The starting design is a nanobody of 118 residues that the modelling cannot place with confidence anywhere on its target, a bacterial carrier domain-containing protein. All structures and binding effects here are computed estimates, and it would take experiments to confirm them.

The target sequence, possibly one domain of a larger protein: MNVYQATVLFRRVLENPQVTAESDFFHAGGDSLLATRVLSAVAREYGVELTFEDFLLAPTPAALASTVTGGPR

The starting nanobody: EVQLVESGGGLVQPGRSLTLSCAASGFTVSETGNGWYRQAPGKQRELVAAILNGSTYYADSVKGRFTISRDNAKNSIYLQMNSLRPEDTALYYCAADVRSGGRDVMYWGQGTQVTVSS

A model of the two together, with the target as the first chain:
């Protein structure tokens, strides 16, 4: 997952085309149940099972992309 | 047909406990993100707790008092509410984010009333 793919995912889940790579998911209209859509999509499409805590530490598209790309080595 | 049916609400005294249940049909709860929302009169609906793949989330106002869980054999979602306060008074909704036909659809129950009062 790259930053563009993560940004598109946030825009789709939040229905907010203003989301950028550094937008905070919760400031951009998200809540934790909407976050489950993000985590489910990541697990389904990239095979990475994130926790709520993994996501909540840095809930931006850039951070999500870094976490998914930097997965198990 | 997807249905969510909440039960277990009622009138309780402050400091008491209550367990809400949500019976699901038409989908498998372990395959979805699930949550409990609540709405008090004159307030916006707020997310209370969520669960996905064993990971849980709680609103700050309920952390340490409420526990969300699932019973996959009964296809049910629960909210254990301990140390209840008058501020917890609300209509509580079960919600599930169900993937159908390649789309995610949020389903809601009708709600169960919880009233915490002396």
């Amino acid at each position: 997952m790259n930053v563009y793919q993560a940004t598109v995912l946030f825009r789709r889940v939040l229905e907010n085309p203003q989301v950028t790579a550094e937008s905070d998911f919760f400031h951009a209209g998200g809540d934790s149940l909407l976050a489950t859509r993000v985590l489910s999509a990541v697990a389904r499409e990239y095979g990475v099972e994130l926790t709520f805590e993994d996501f909540l530490l840095a809930p931006t598209p850039a951070a999500l992309a870094s976490t998914v790309t930097g997965g198990p080595r | 047909e997807v249905q969510l049916v909440e039960s277990g609400g009622g009138l309780v005294q402050p400091g008491r406990s209550l367990t809400l249940s949500c019976a699901a049909s038409g989908f498998t709860v372990s395959e979805t993100g699930n949550g409990w929302y609540r709405q008090a009169p004159g307030k916006q609906r707020e997310l209370v707790a969520a669960i996905l793949n064993g990971s849980t989330y709680y609103a700050d106002s309920v952390k340490g008092r409420f526990t969300i869980s699932r019973d996959n054999a009964k296809n049910s979602i629960y909210l254990q509410m301990n140390s209840l306060r008058p501020e917890d008074t609300a209509l509580y909704y079960c919600a599930a984010d169900v993937r159908s036909g390649g789309r995610d659809v949020m389903y809601w129950g009708q709600g169960t009333q919880v009233t915490v009062s002396s």

Numbering runs sequentially along each chain and follows no antibody scheme. Every edit is made to the binder, and each trial builds on, and is compared with, the best design so far, called the baseline.

Suppose someone swaps in G33H+R99Y. Would that be an upgrade for binding? No, it is a predicted downgrade. The edits put rings into two of the binder's loops, histidine in CDR1 and tyrosine in CDR3. Neither version has a reliable placement on the target, so there are no contacts to explain the loss.

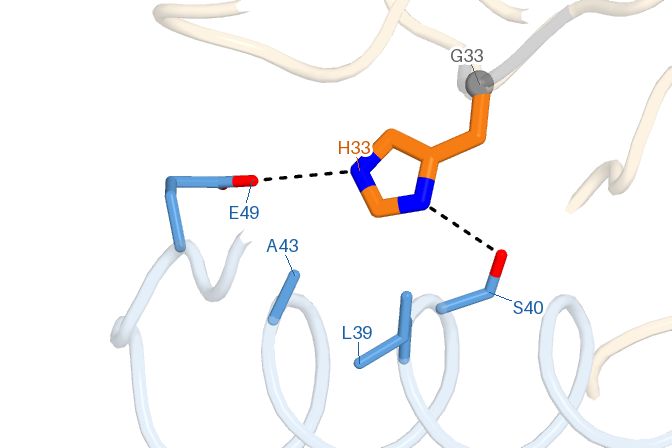
G33H near target L39, S40, A43 and E49, with the old binder laid onto the new pose, the old side chain gray, the new one orange and target residues blue. Here and below, any dashes link polar atoms that lie close in one sampled model; the text counts only contacts that most of the models share.

Is binding preserved, improved or reduced following S55I+D104L? Reduced, according to the prediction. A small polar residue in CDR2 and an acidic one in CDR3 both turn hydrophobic. The binder's position remains uncertain, which leaves the cause open.

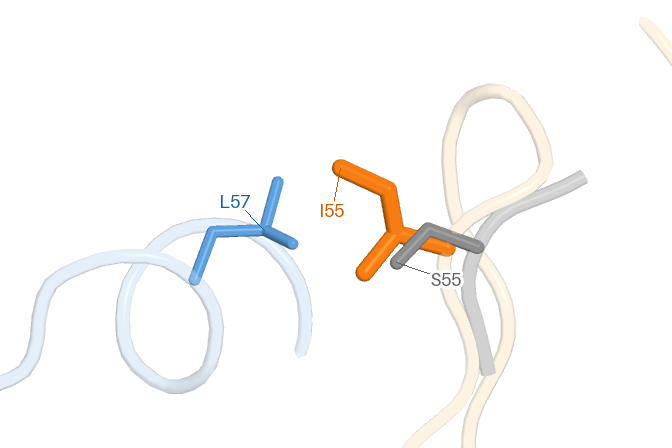
S55I near target L57, with the old binder laid onto the new pose.

True or false: relative to the baseline, G33I+D104E would favor binding. False; it is predicted to disfavor binding. CDR1 gains a branched side chain and the CDR3 acid grows by one carbon, but no dependable interface emerges to interpret. The starting design remains the baseline.

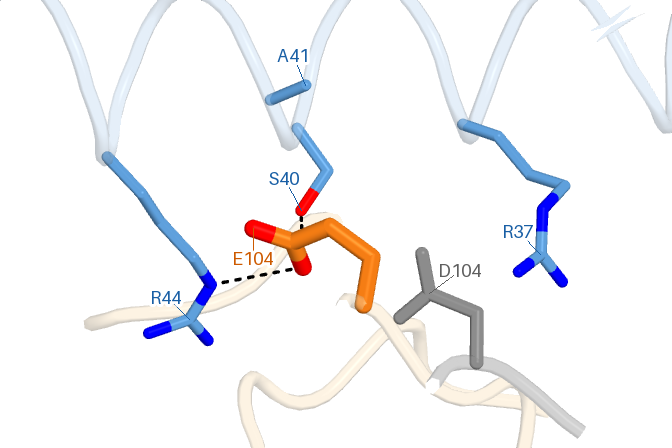
D104E beside target R37, S40, A41 and R44.

What does N53R do to the strength of the complex? It greatly strengthens it in the prediction, and the binder now has a defined place on the target. The new arginine in CDR2 lies against target E49, forms a salt bridge with it and hydrogen-bonds to the backbone of target L50. Arginine has the reach and positive charge that asparagine lacks, which plausibly anchors the binder at this target loop. N53R is carried forward.

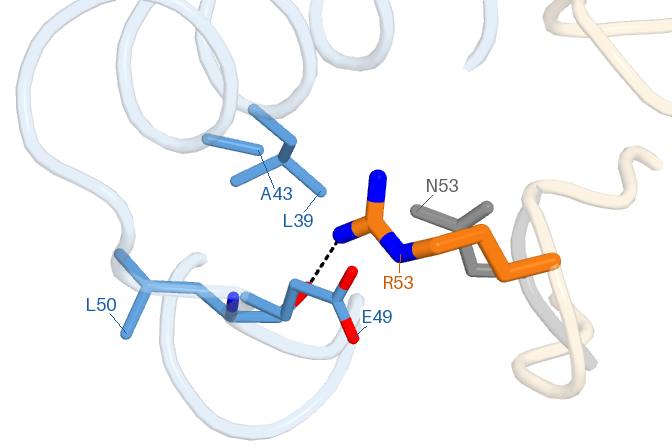
N53R with target L39, A43, E49 and L50.

Does the M106K variant bind more tightly than the baseline? No, it is predicted to bind far less tightly. Binder M106, in CDR3, rests against L33 on a target helix, and with lysine there the whole placement becomes uncertain again. In this version of the binder, the hydrophobic contact may be helping to hold the complex together.

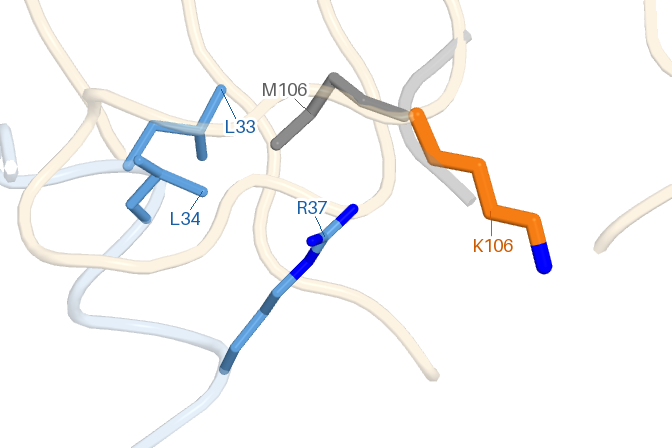
M106K laid onto the earlier design's pose, near target L33, L34 and R37.

Could you check whether R99V gives the target a stronger partner? It gives a much weaker one, as modelled. Binder R99 leans on target R44 even though both are positive. Valine removes the repulsion but makes no lasting contact, suggesting that reaching R44 is worth more than relieving the charge.

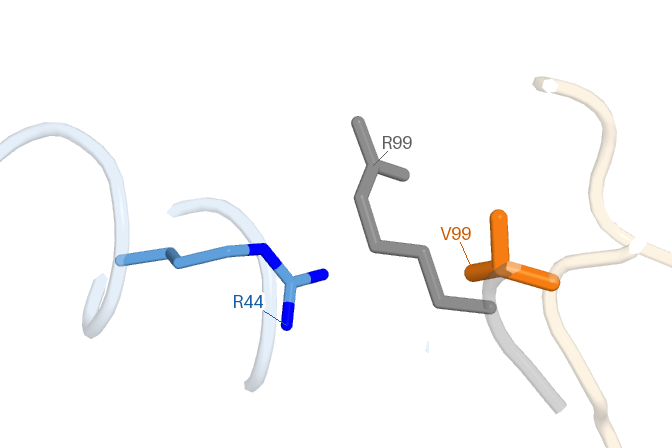
R99V beside target R44.

Suppose G33N+R99E goes in. Would that be an upgrade? No, it is a large predicted downgrade. Binder G33 only grazes target L33 and T36, and glutamate at 99 might seem a natural match for target R44. Yet the variant loses its defined placement, and the two edits cannot be judged separately.

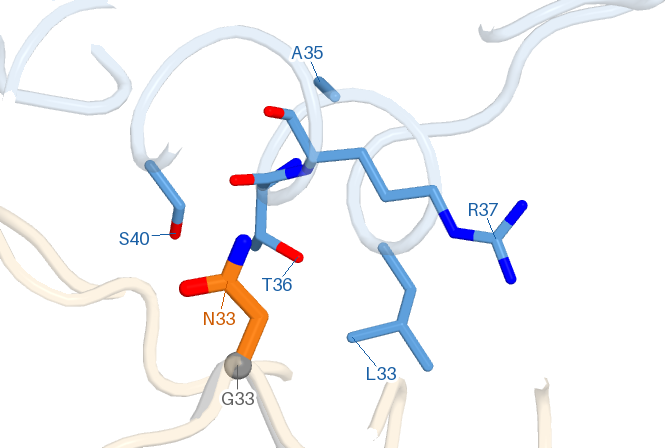
G33N laid onto the earlier design's pose, near target L33, T36, R37 and S40.

Is binding preserved, improved or reduced after S55M? The computed binding is reduced. Binder S55 sits against target T51 and F52 and hydrogen-bonds to the F52 backbone. Methionine touches both and adds target L50, but gives up that bond. Binder A50 and L52 also come away from target F52, and binder R53 loses its backbone hydrogen bond, so the longer side chain may be prying CDR2 out of position.

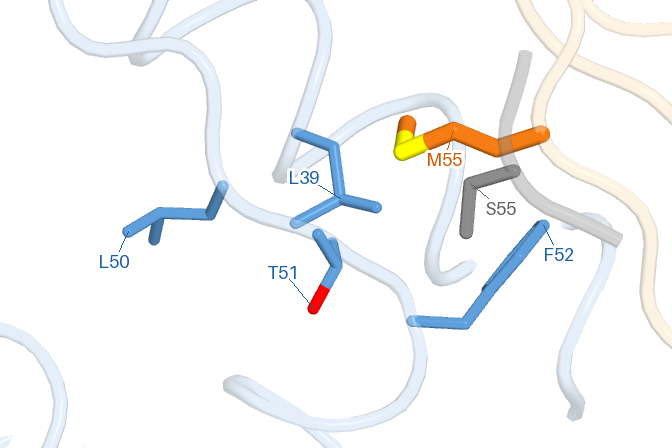
S55M with target L39, L50, T51 and F52.

True or false: Y57W+R99W would favor binding over the baseline. True, as predicted. In CDR2, binder Y57 lies against target S32, F52 and L56; tryptophan lets go of L56, keeps the other two and adds a hydrogen bond to S32. Binder W99 retains the contact with target R44 without the like charge, and aromatic rings generally pair well with arginine. Either edit or both could account for the gain, and both join N53R in the baseline.

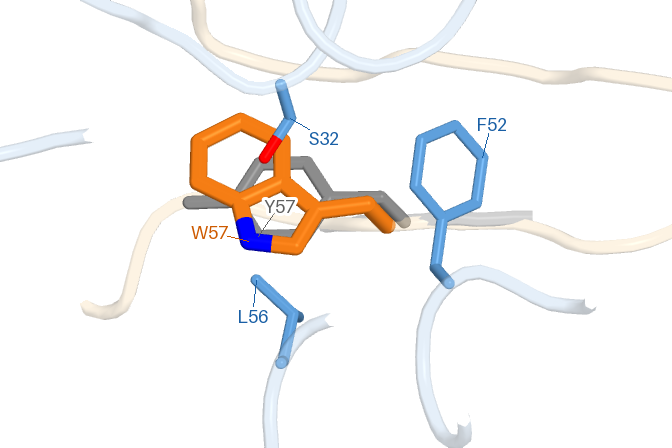
Y57W with target S32, F52 and L56.

What does R103K+V105T do to the strength of the complex? Nothing notable in the prediction. Binder position 103 has no persistent contact as arginine or lysine, and 105 just brushes target R37 as valine or threonine. These mild CDR3 edits probably lie too far out on the rim to matter, and the baseline stays as it is.

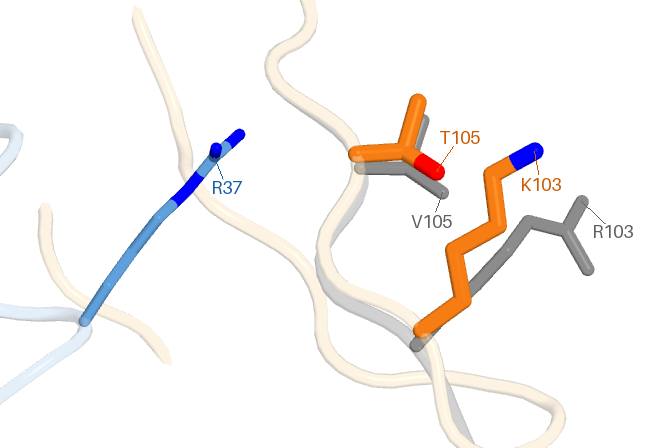
V105T and R103K shown with target R37.

Does the N34M+M106K variant bind more tightly than the baseline? Yes, it is predicted to bind more tightly, though the contacts do not explain why. Binder position 34, in CDR1, only skims target L33 before and after. Binder K106 trades methionine's contact with L33 for a place near the like charge of target R37, and binder Y37 loses its close packing with target D31.

M106K alone fares very poorly on the earlier baseline, so its effect may depend on M34, on the two tryptophans added since, or on both. N34M and M106K are carried forward together.

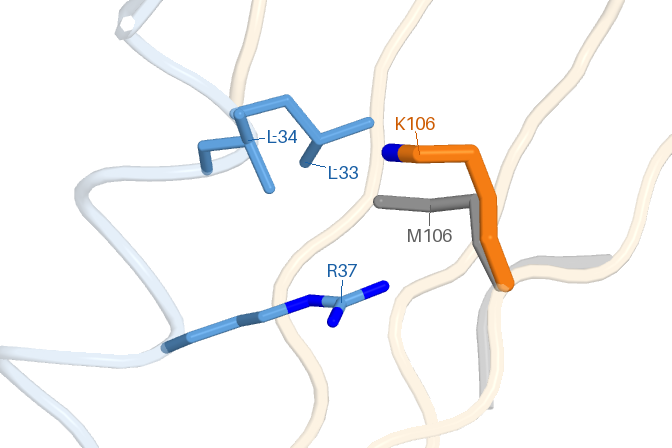
M106K with target L33, L34 and R37.

Can we check whether L52Q+S55T gives the target a stronger partner? The predicted partner is far weaker. Binder Q52 keeps leucine's contacts with target T36, L39 and F52 and adds a hydrogen bond to target S40, while binder D104 gains a salt bridge to target R44. However, binder T55 loses serine's hold on target T51 and its bond to the F52 backbone, and binder A50 parts from F52. Those losses, or the cost of a polar amide in a largely hydrophobic patch, may outweigh the new bonds.

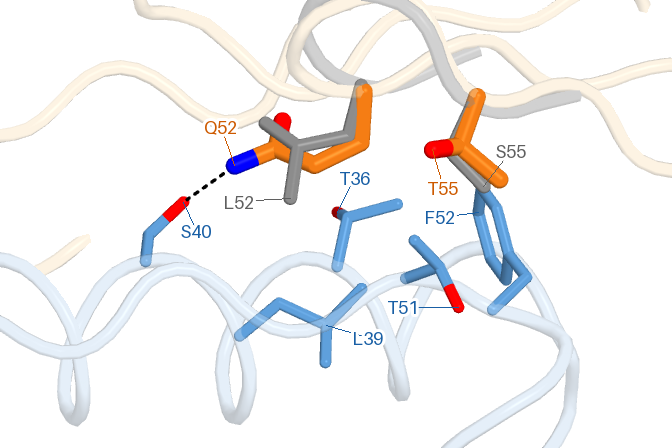
L52Q and S55T with target T36, L39, S40, T51 and F52.

Suppose someone swaps in W99G. Is that an upgrade? No, the prediction is a large downgrade. Removing the ring ends the contact with target R44, and L47 in the binder's framework also loses touch with target D31. As with valine, the likely problem is too little side chain to reach R44, and glycine may loosen the loop as well.

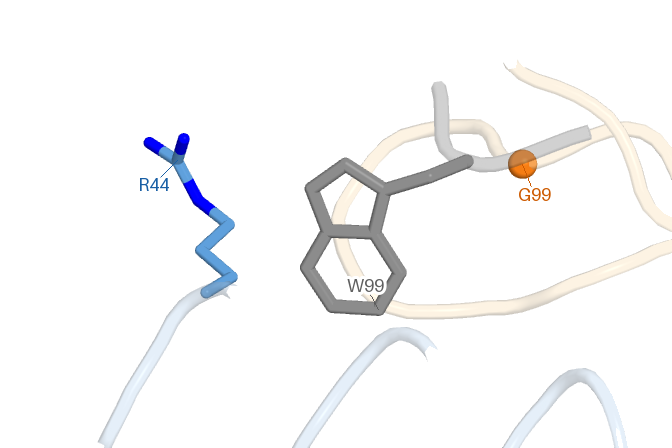
W99G beside target R44.

Is binding preserved, improved or reduced with G33A+W57F? Sharply reduced in the model, which can no longer place the binder reliably. Phenylalanine cannot make the hydrogen bond that binder W57 forms with target S32, while alanine adds a methyl group near target L33 and T36. Either could be responsible.

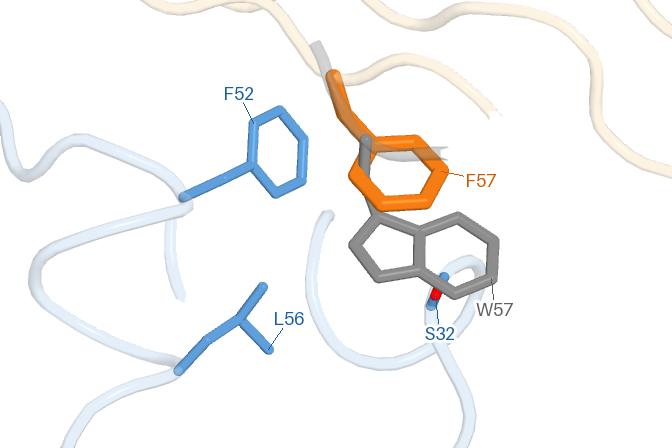
W57F with target S32, F52 and L56.

True or false: R53H+S55N would favor binding relative to the baseline. False; it is expected to disfavor binding strongly. Histidine, shorter and mostly neutral, hardly reaches target E49 and forms no salt bridge. Binder N55 still meets target T51 and F52, but its backbone hydrogen bond moves from target F52 to L50. Binder L47 and L52 also lose their contacts with target D31 and F52, respectively, suggesting a disturbance that spreads beyond the edited pair.

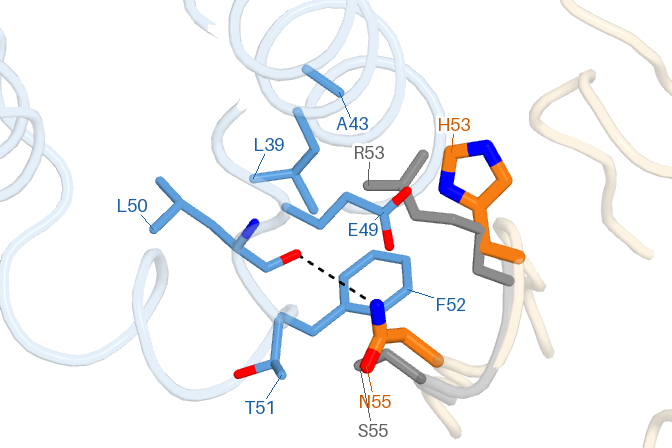
S55N and R53H with target E49, L50, T51 and F52.

What does G33R+S55F do to the strength of the complex? It greatly weakens it in the prediction, leaving no trustworthy placement. Two small residues become bulky, and phenylalanine lacks the hydroxyl that serine offers the backbone of target F52. Crowding at either site is a plausible cause.

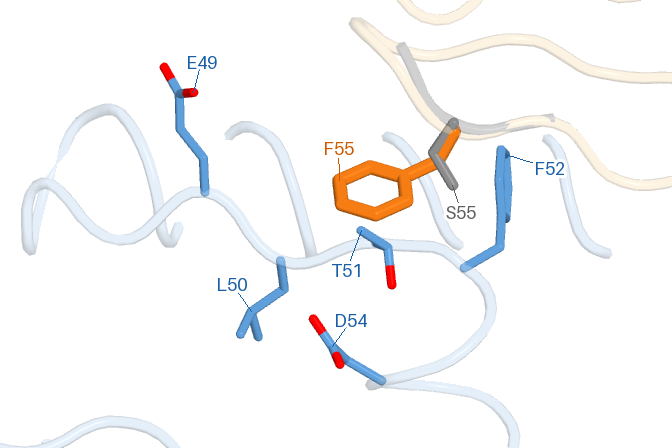
S55F laid onto the earlier design's pose, near target E49, L50, T51, F52 and D54.

Does the I51Y variant bind more tightly than the baseline? No, far less tightly, by the computed estimate. Binder I51 makes only glancing contact with target F52, yet tyrosine leaves the binder without a settled position. So slight a contact hardly explains the loss; perhaps isoleucine supports the shape of CDR2.

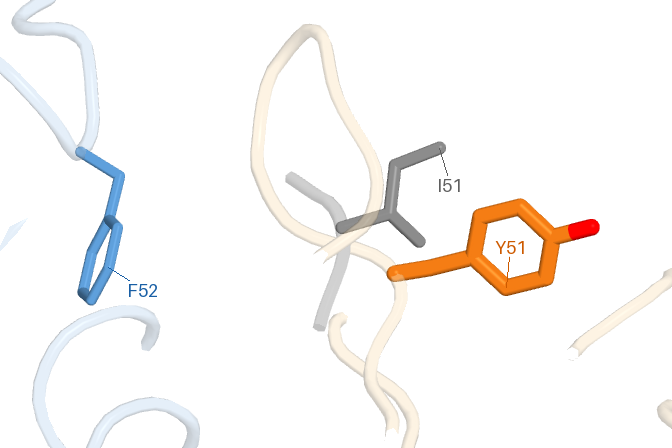
I51Y beside target F52.

The best design overall is N34M+N53R+Y57W+R99W+M106K. It has a confidently modelled interface and is predicted to bind far better than the start.

Its sequence: EVQLVESGGGLVQPGRSLTLSCAASGFTVSETGMGWYRQAPGKQRELVAAILRGSTWYADSVKGRFTISRDNAKNSIYLQMNSLRPEDTALYYCAADVWSGGRDVKYWGQGTQVTVSS

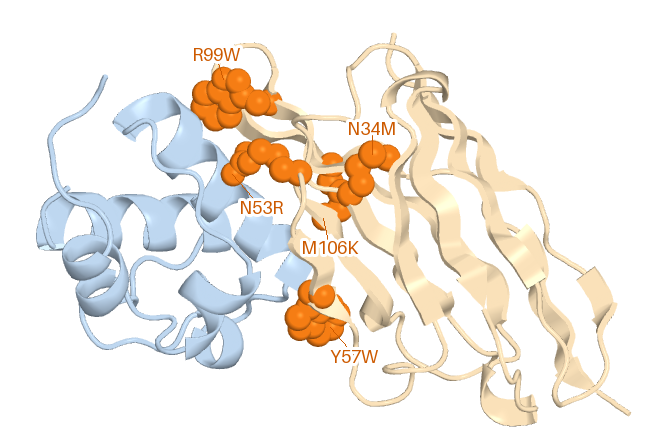
The whole final complex, with the target pale blue, the binder pale orange and the side chains that differ from the start as orange spheres.

So what does this target want from a binder? The predictions favor an interface centered on CDR2. Binder position 53 calls for a long, positive side chain to pair with target E49, and arginine there is the one edit that brings a large gain by itself. Next door, target F52 is surrounded by the binder's hydrophobic A50 and L52, a small S55 that bonds to its backbone, and an aromatic W57 that also bonds to target S32.

Along the target's helix, the predictions favor a large side chain at binder position 99 that reaches target R44, with tryptophan in the best design. Binder D97 forms a salt bridge with target R37, and binder D104 lies against the same arginine. The framework's Y37 and L47 cover the target's D31 to L33 stretch, although no trial tests them or D97. Binder M34 and K106 are best treated as a pair that suits this particular background.

The predictions argue against shrinking binder position 99, replacing S55 or putting tyrosine at 51. They also suggest keeping L52 hydrophobic and leaving G33 alone, though every edit at those two positions comes with a second one. Above all, they favor preserving the fit around target F52, since variants that loosen it fare worse even when they gain contacts elsewhere.